Student: The target is Tail tube A, from unclassified Caudoviricetes.

Target sequence: MASTVDICNGALNQLGATTILSLTEDSKNARLCNSRYTQVRDAVFRSHPWNCLQKRVELAQSTTTPPWGYKFKFDLPGDCLRLLRILDFDSNYQVEGRSILSNNETMKILYISRVEDPNQYDELLRETLSAALGSDIAYAITSNNTTSQNMLVTYQEKLKDARFVDSTEGQNIRQENGMSDIVDAGTFINSRY

Starting binder sequence: SHEEIKQLRALIEYLQRQVERYERMLARARSGETDGDPIELESEIFELQFTIFALRRVIEELQ

Structure prediction before any mutation:
Amino acid sequence: MASTVDICNGALNQLGATTILSLTEDSKNARLCNSRYTQVRDAVFRSHPWNCLQKRVELAQSTTTPPWGYKFKFDLPGDCLRLLRILDFDSNYQVEGRSILSNNETMKILYISRVEDPNQYDELLRETLSAALGSDIAYAITSNNTTSQNMLVTYQEKLKDARFVDSTEGQNIRQENGMSDIVDAGTFINSRY
Amino acid sequence: SHEEIKQLRALIEYLQRQVERYERMLARARSGETDGDPIELESEIFELQFTIFALRRVIEELQ
């Protein structure tokens, strides 16, 4: 039921702007949404460990090994936007580039994936994405700084509310896994700003 | 206008200071010095950086 066009039209409606029928139509609003959607989406995905975006995976060892310091190298999945946790881990590790170095022979991770199909998003996430996109394109569409600032405030409020609801659900996952969060991996993957 | 750009830059400077504050809180949480949640703290940093980036884009469009 949900589509990228629906998220874009959610943004455009909040701005009082003309909606679109497709991202490829010949209109200013479609070009703006098409050019900005992916970057805004990924930034929102990184701003909270959304339950609907989390994936678990056991990484295969890389065919290359570190030259010193660690025995093994594991490459992050191509869709990994943010590494959240290394499960069952009790040894030292190092995140370098898009890889994890470790002396452990296995590497199980929990991460935020780049889910492209909006039907897999929670409704609050979709509403947050519409507000984020609206705030990002507001000035280009309206040429009005007041509208742009109001949209940014609206986005911040929607994100805060969505985080609160989603975090209440996520507490059980953190307790069950029993591991500390992995902050360095998140910083490592933040290349889209 | 020049006054709008000045106001936005001041806000960006304030937000950059908040990023620095959260980065220090994050480092202390990682070391076990405090009970802070590193995932939550990092999430706040990402949001602040998104906001700073959005404001910089508005400044670029005003210029």
């Amino acid at each position: 039921m949900a589509s990228t066009v629906d998220i874009c039209n959610g943004a455009l409606n909040q701005l009082g702007a003309t909606t679109i029928l497709s991202l490829t139509e010949d209109s200013k609003n479609a070009r703006l949404c098409n050019s900005r959607y992916t970057q805004v989406r990924d930034a929102v995905f990184r701003s909270h460990p959304w339950n609907c975006l989390q994936k678990r995976v056991e990484l295969a060892q890389s065919t290359t090994t570190p030259p010193w310091g660690y025995k093994f190298k594991f490459d992050l999945p191509g869709d990994c936007l943010r590494l959240l946790r290394i499960l069952d881990f009790d040894s030292n590790y190092q995140v370098e580039g898009r890889s994890i170095l470790s002396n452990n022979e296995t590497m199980k991770i929990l991460y935020i994936s780049r889910v492209e199909d909006p039907n897999q998003y929670d409704e609050l996430l979709r509403e947050t994405l519409s507000a984020a996109l609206g705030s990002d394109i507001a000035y280009a569409i309206t040429s009005n700084n007041t509208t742009s600032q109001n949209m940014l405030v609206t986005y911040q409020e929607k994100l805060k509310d969505a985080r609160f609801v989603d975090s209440t659900e996520g507490q059980n996952i953190r307790q069950e896994n029993g591991m500390s969060d992995i902050v360095d991996a998140g910083t490592f993957i933040n290349s889209r700003y | 206008s020049h006054e709008e750009i000045k106001q936005l830059r001041a806000l960006i400077e304030y937000l950059q200071r908040q990023v620095e504050r959260y980065e220090r809180m994050l480092a202390r949480a990682r070391s076990g010095e405090t009970d802070g949640d590193p995932i939550e703290l990092e999430s706040e940093i990402f949001e602040l950086q998104f906001t700073i980036f959005a404001l910089r884009r508005v400044i670029e469009e005003l210029q």

All structures and outcomes here are computed predictions, with no experimental confirmation. What does p.Arg57Glu do to the binder?

Tutor: This mutant is predicted to bind far worse. Arg57, on the binder's second helix, forms a salt bridge with target Asp136, hydrogen-bonds to its backbone, and rests against target Arg36 despite their like charges. With glutamate, the binder cannot be placed reliably. Facing Asp136 with another acid probably turns attraction into repulsion. The start remains the working design.

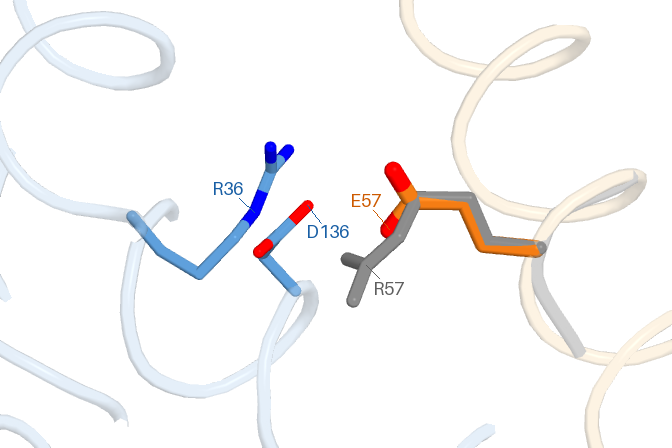
p.Arg57Glu overlaid on the earlier pose near target Arg36 and Asp136, with the old side chain gray, the new one orange and target residues blue. Here and below, any dashes link polar atoms that lie close in one sampled model; the text counts only contacts that most of the models share.

Student: What about p.Glu42Tyr/p.Leu62Val?

Tutor: The pair is predicted to bind much worse and is dropped. Binder Glu42 makes a salt bridge with Arg82 on a target strand, while binder Leu62 lies against Tyr139 on a target helix. The mutant has no dependable pose. Losing the charge or shortening the hydrophobic side chain could each be responsible.

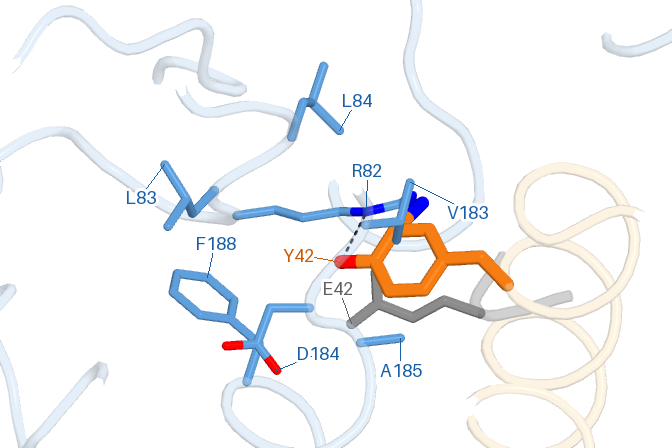
p.Glu42Tyr with target residues including Arg82, Leu83 and Leu84.

Student: And p.Ile39Glu/p.Gln49Phe?

Tutor: Predicted binding is far worse, with no trustworthy placement, so neither is kept. Binder Ile39 nestles against target Pro49, Leu84 and Asp181, a partly greasy, partly acidic spot that probably disfavors glutamate. Binder Gln49 has no consistent target contact, but its replacement may contribute too.

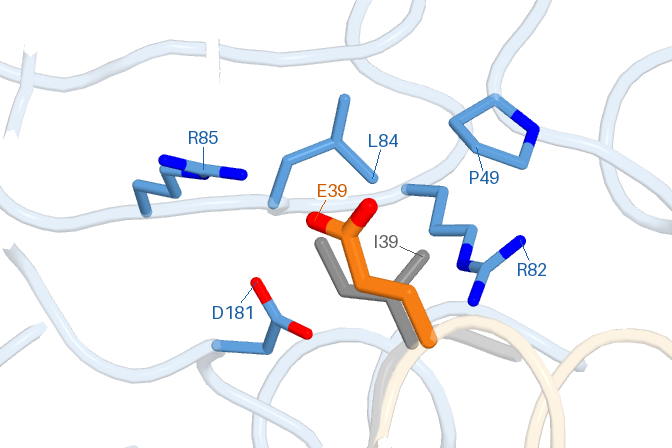
p.Ile39Glu overlaid on the earlier pose near target Pro49, Leu84 and Asp181.

Student: How does p.Ile39Ala fare alone?

Tutor: It too is predicted to bind far worse, and its pose is uncertain. Alanine could still make the backbone hydrogen bonds to target Arg82 and Asp181, so the likely loss is side-chain packing against target Pro49 and Leu84. The working design keeps isoleucine.

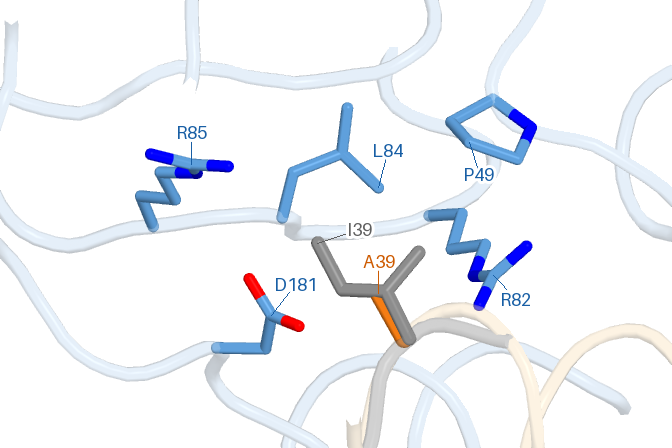
p.Ile39Ala overlaid on the earlier pose near target Pro49, Arg82 and Leu84.

Student: What happens with p.Leu62Met?

Tutor: This mutant is predicted to bind far better and becomes the working design. Near the end of the second helix, methionine touches target Tyr139 as leucine does, but the pose moves, bringing Tyr14 and Leu15 of the binder's first helix against target Phe188. A flexible, unbranched side chain may let the binder settle more comfortably, though the local contacts alone don't explain so large a gain.

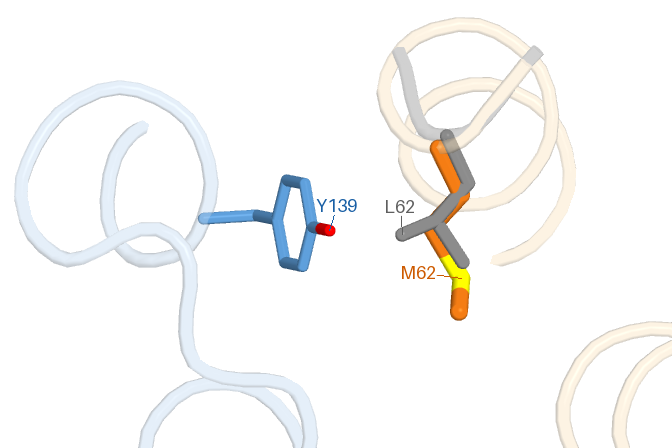
p.Leu62Met beside target Tyr139.

Student: What does p.Ser43Trp do?

Tutor: It is predicted to bind much worse, so serine stays. Binder Ser43 hydrogen-bonds to target Arg82, whereas the mutant finds no convincing placement. Tryptophan removes the hydroxyl and probably needs more room than this spot offers.

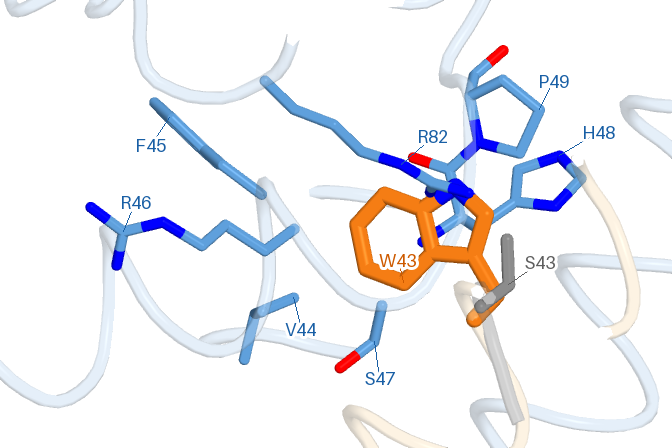
p.Ser43Trp overlaid on the earlier pose near target Arg46, Ser47, Pro49 and Arg82.

Student: How about p.Thr51Val/p.Val58Thr?

Tutor: Together they are predicted to bind better, and both enter the working design. Binder Thr51 hydrogen-bonds to target Gln156 and touches Ile189; valine instead leans on target Leu152 and Gln156. At binder position 58, threonine preserves the contact with target Tyr139 and adds a hydrogen bond to target Ser148. Each replacement keeps a similar shape while plausibly matching local polarity better, but neither can be credited alone. The binder also moves, losing its contacts with target Phe188 and gaining others, including a salt bridge from its Glu47 to target Arg163.

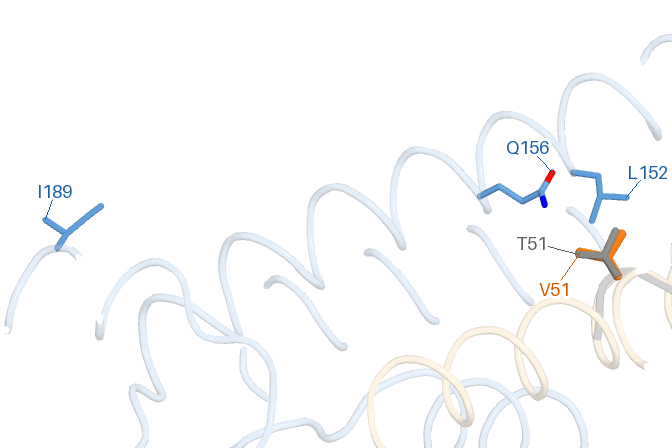
p.Thr51Val with target Leu152, Gln156 and Ile189.

Student: What comes of p.Glu47Arg?

Tutor: Predicted binding is about the same, and glutamate stays. Both side chains hydrogen-bond to target Gln156 and touch Leu159, but arginine trades the salt bridge with target Arg163 for a nearby like charge. The pose adjusts, and the result suggests that this bridge is dispensable.

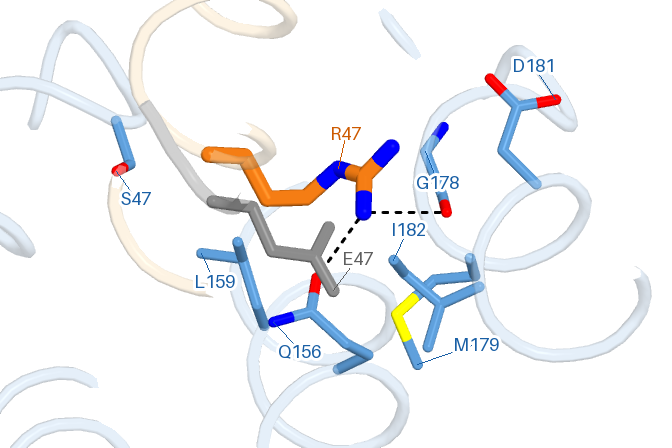
p.Glu47Arg with target residues including Ser47, Gln156 and Leu159.

Student: And p.Ile39Lys?

Tutor: That mutant is predicted to bind worse and is set aside. Lysine retains the backbone hydrogen bond to target Arg82 but loses the packing against Pro49 and Leu84. As the binder shifts, its Glu42 also stops pressing against target Arg82, and new contacts elsewhere apparently fail to compensate. As with alanine and glutamate, the likely lesson is that this position needs hydrophobic bulk.

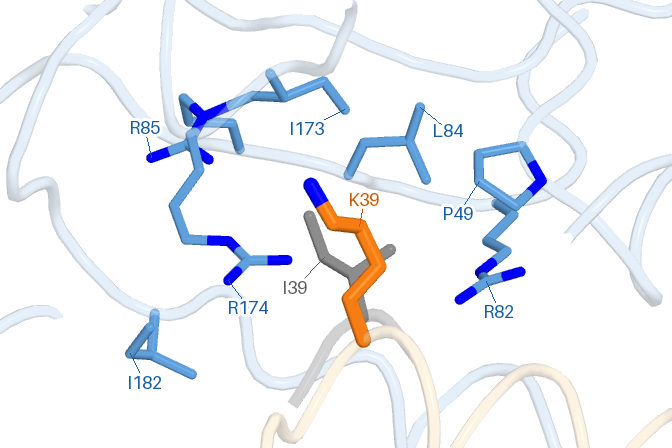
p.Ile39Lys with target residues including Pro49, Arg82, Leu84 and Arg85.

Student: What is the effect of p.Glu61Tyr?

Tutor: It is predicted to bind about equally well, so it is not adopted. Either side chain lies against target Tyr139 and Ala140, and the ring finds no new partner. Elsewhere, binder Phe53 loses touch with target Arg36.

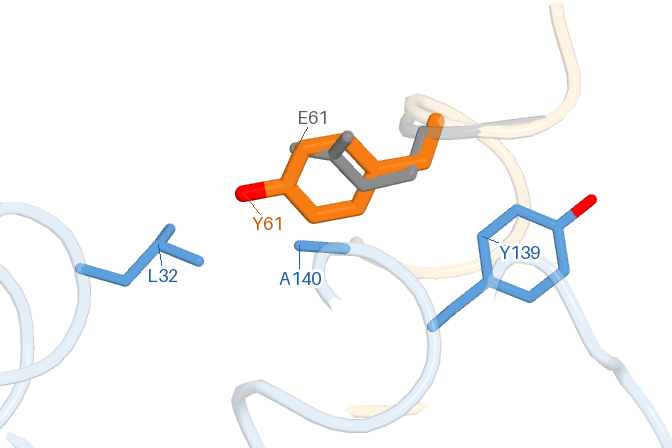
p.Glu61Tyr with target Leu32, Tyr139 and Ala140.

Student: How does p.Ala54Leu compare?

Tutor: With leucine the design is predicted to bind better, and this becomes the working design. Binder Ala54 only grazes target Leu152, whereas leucine reaches target Ser135, Asp136 and Tyr155, probably filling spare room against these helical residues. In the adjusted pose, binder Glu47 gives up its bridge to target Arg163 and hydrogen-bonds to target Ser47 and Tyr155.

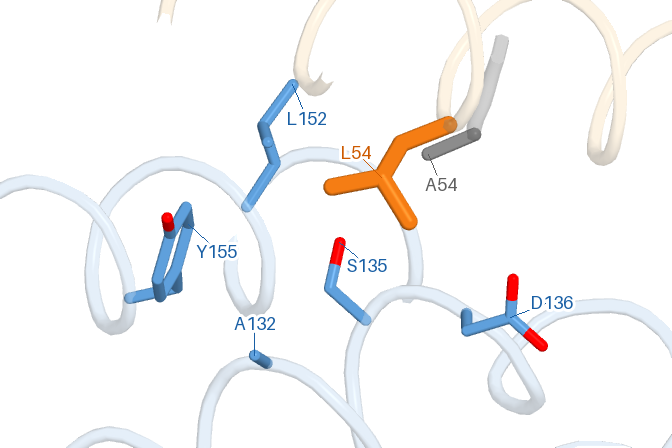
p.Ala54Leu with target Ala132, Ser135, Asp136, Leu152 and Tyr155.

Student: What about p.Glu20Ala?

Tutor: Predicted binding is essentially unchanged. Position 20 is on the binder's first helix, and neither residue there makes lasting contact with the target, which likely explains the indifference. Glutamate stays.

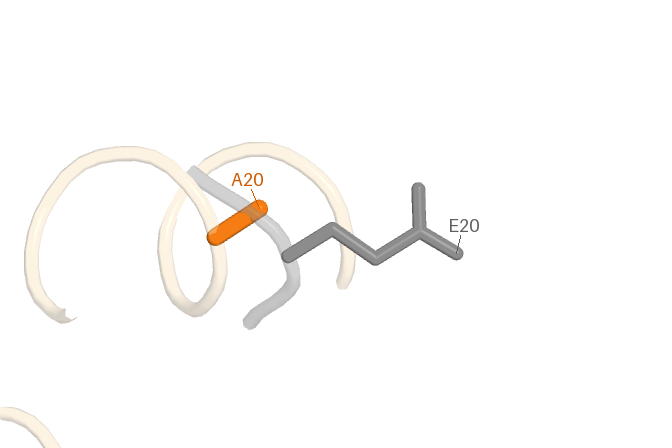
p.Glu20Ala, with no target residue near enough to draw.

Student: And p.Phe53His/p.Leu55Ile?

Tutor: This mutant is predicted to bind much like the working design and is not carried forward. Binder Phe53 rests on target Arg36 and Gln39, while histidine hydrogen-bonds to target Arg36 and Asp136. Both residues at binder position 55 touch target Leu152. The pose changes, and binder Thr58 loses its hydrogen bond to target Ser148, so gains and losses may cancel.

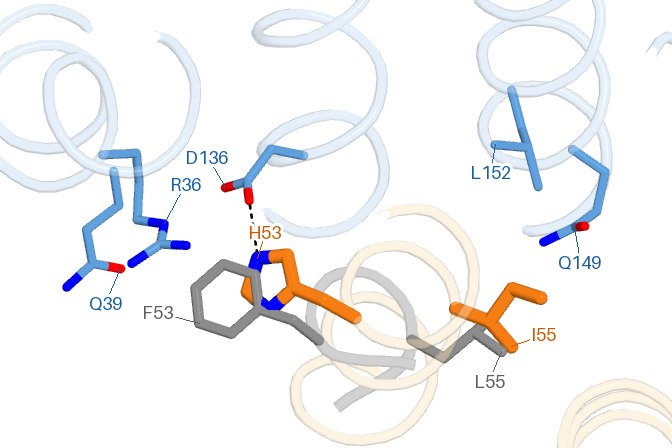
p.Phe53His/p.Leu55Ile with target Arg36, Gln39, Asp136, Gln149 and Leu152.

Student: What happens with p.Glu61Asp?

Tutor: Predicted binding stays about level, and glutamate is retained. Aspartate keeps the contacts with target Tyr139 and Ala140 and adds a salt bridge to target Arg36, while binder Ile39 picks up target Arg85. The contacts don't explain why these additions bring no benefit.

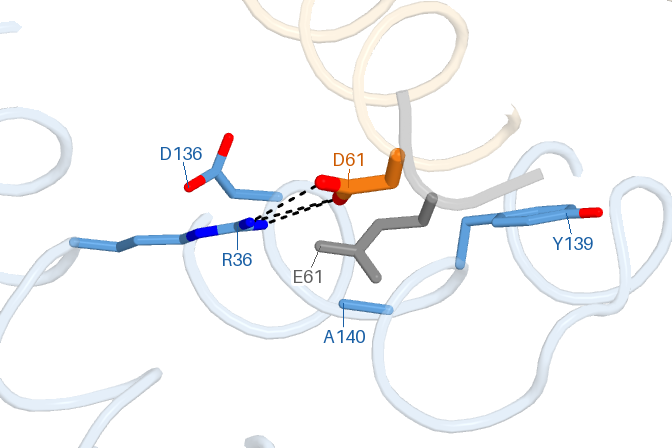
p.Glu61Asp with target Arg36, Asp136, Tyr139 and Ala140.

Student: How does p.Thr58His fare?

Tutor: It is predicted to bind about as well, so threonine remains. Histidine still touches target Tyr139 and Ser148 in a shifted pose, but its hydrogen bond goes to target Asn145 instead of Ser148. One polar contact seems to stand in for another.

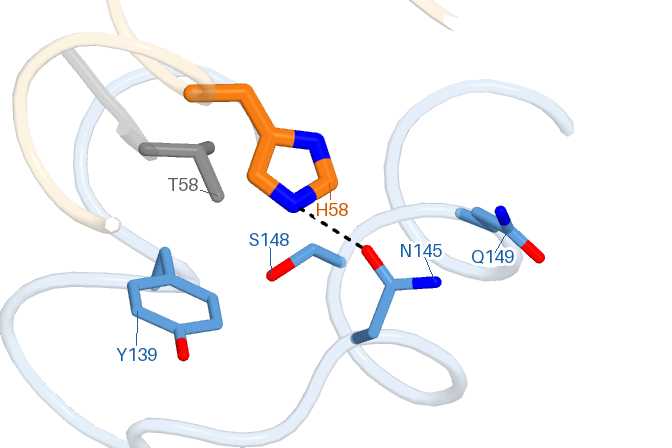
p.Thr58His with target Tyr139, Asn145, Ser148 and Gln149.

Student: Which design is best overall?

Tutor: The one carrying p.Thr51Val/p.Ala54Leu/p.Val58Thr/p.Leu62Met. It is predicted to bind far better than the start, and its interface is modelled with confidence.

Its sequence: SHEEIKQLRALIEYLQRQVERYERMLARARSGETDGDPIELESEIFELQFVIFLLRRTIEEMQ

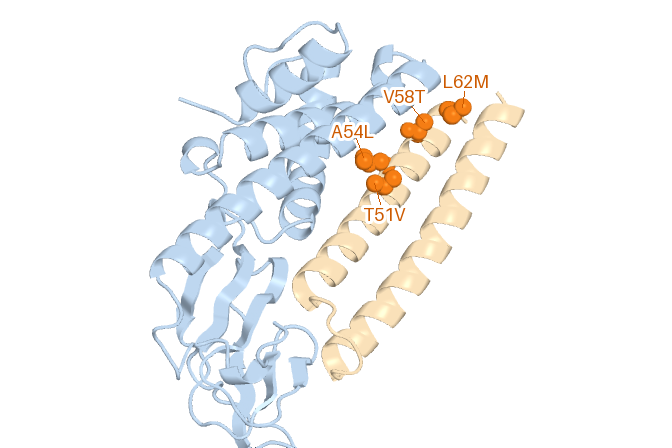
The whole final complex, with the target pale blue, the binder pale orange and side chains that differ from the start as orange spheres.

Student: So what does this target want from a binder?

Tutor: The predictions favor a helix that lays hydrophobic side chains along the target. On the binder, that means Ile39 against target Pro49 and Leu84, leucine rather than alanine at 54 reaching target Tyr155, and flexible Met62 on target Tyr139. Binder Phe46 lies on target Arg46 and Arg82, and binder Phe50 on target Val40, Ala43, Ala132 and Tyr155, though no mutant tests either.

Among polar contacts, they favor a positive binder residue 57 facing target Asp136 and a small hydrogen-bonding residue 43 beside target Arg82. Binder Glu42 may matter there too, but is never changed alone. Nonpolar Val51 and polar Thr58 on the binder are favored as a pair.

The replacements tried at binder positions 20, 47, 53, 55 and 61 change little, so an extra salt bridge or hydrogen bond need not improve predicted binding. The predictions argue against shrinking or charging binder position 39, putting a bulky ring at 43, and placing an acid at 57.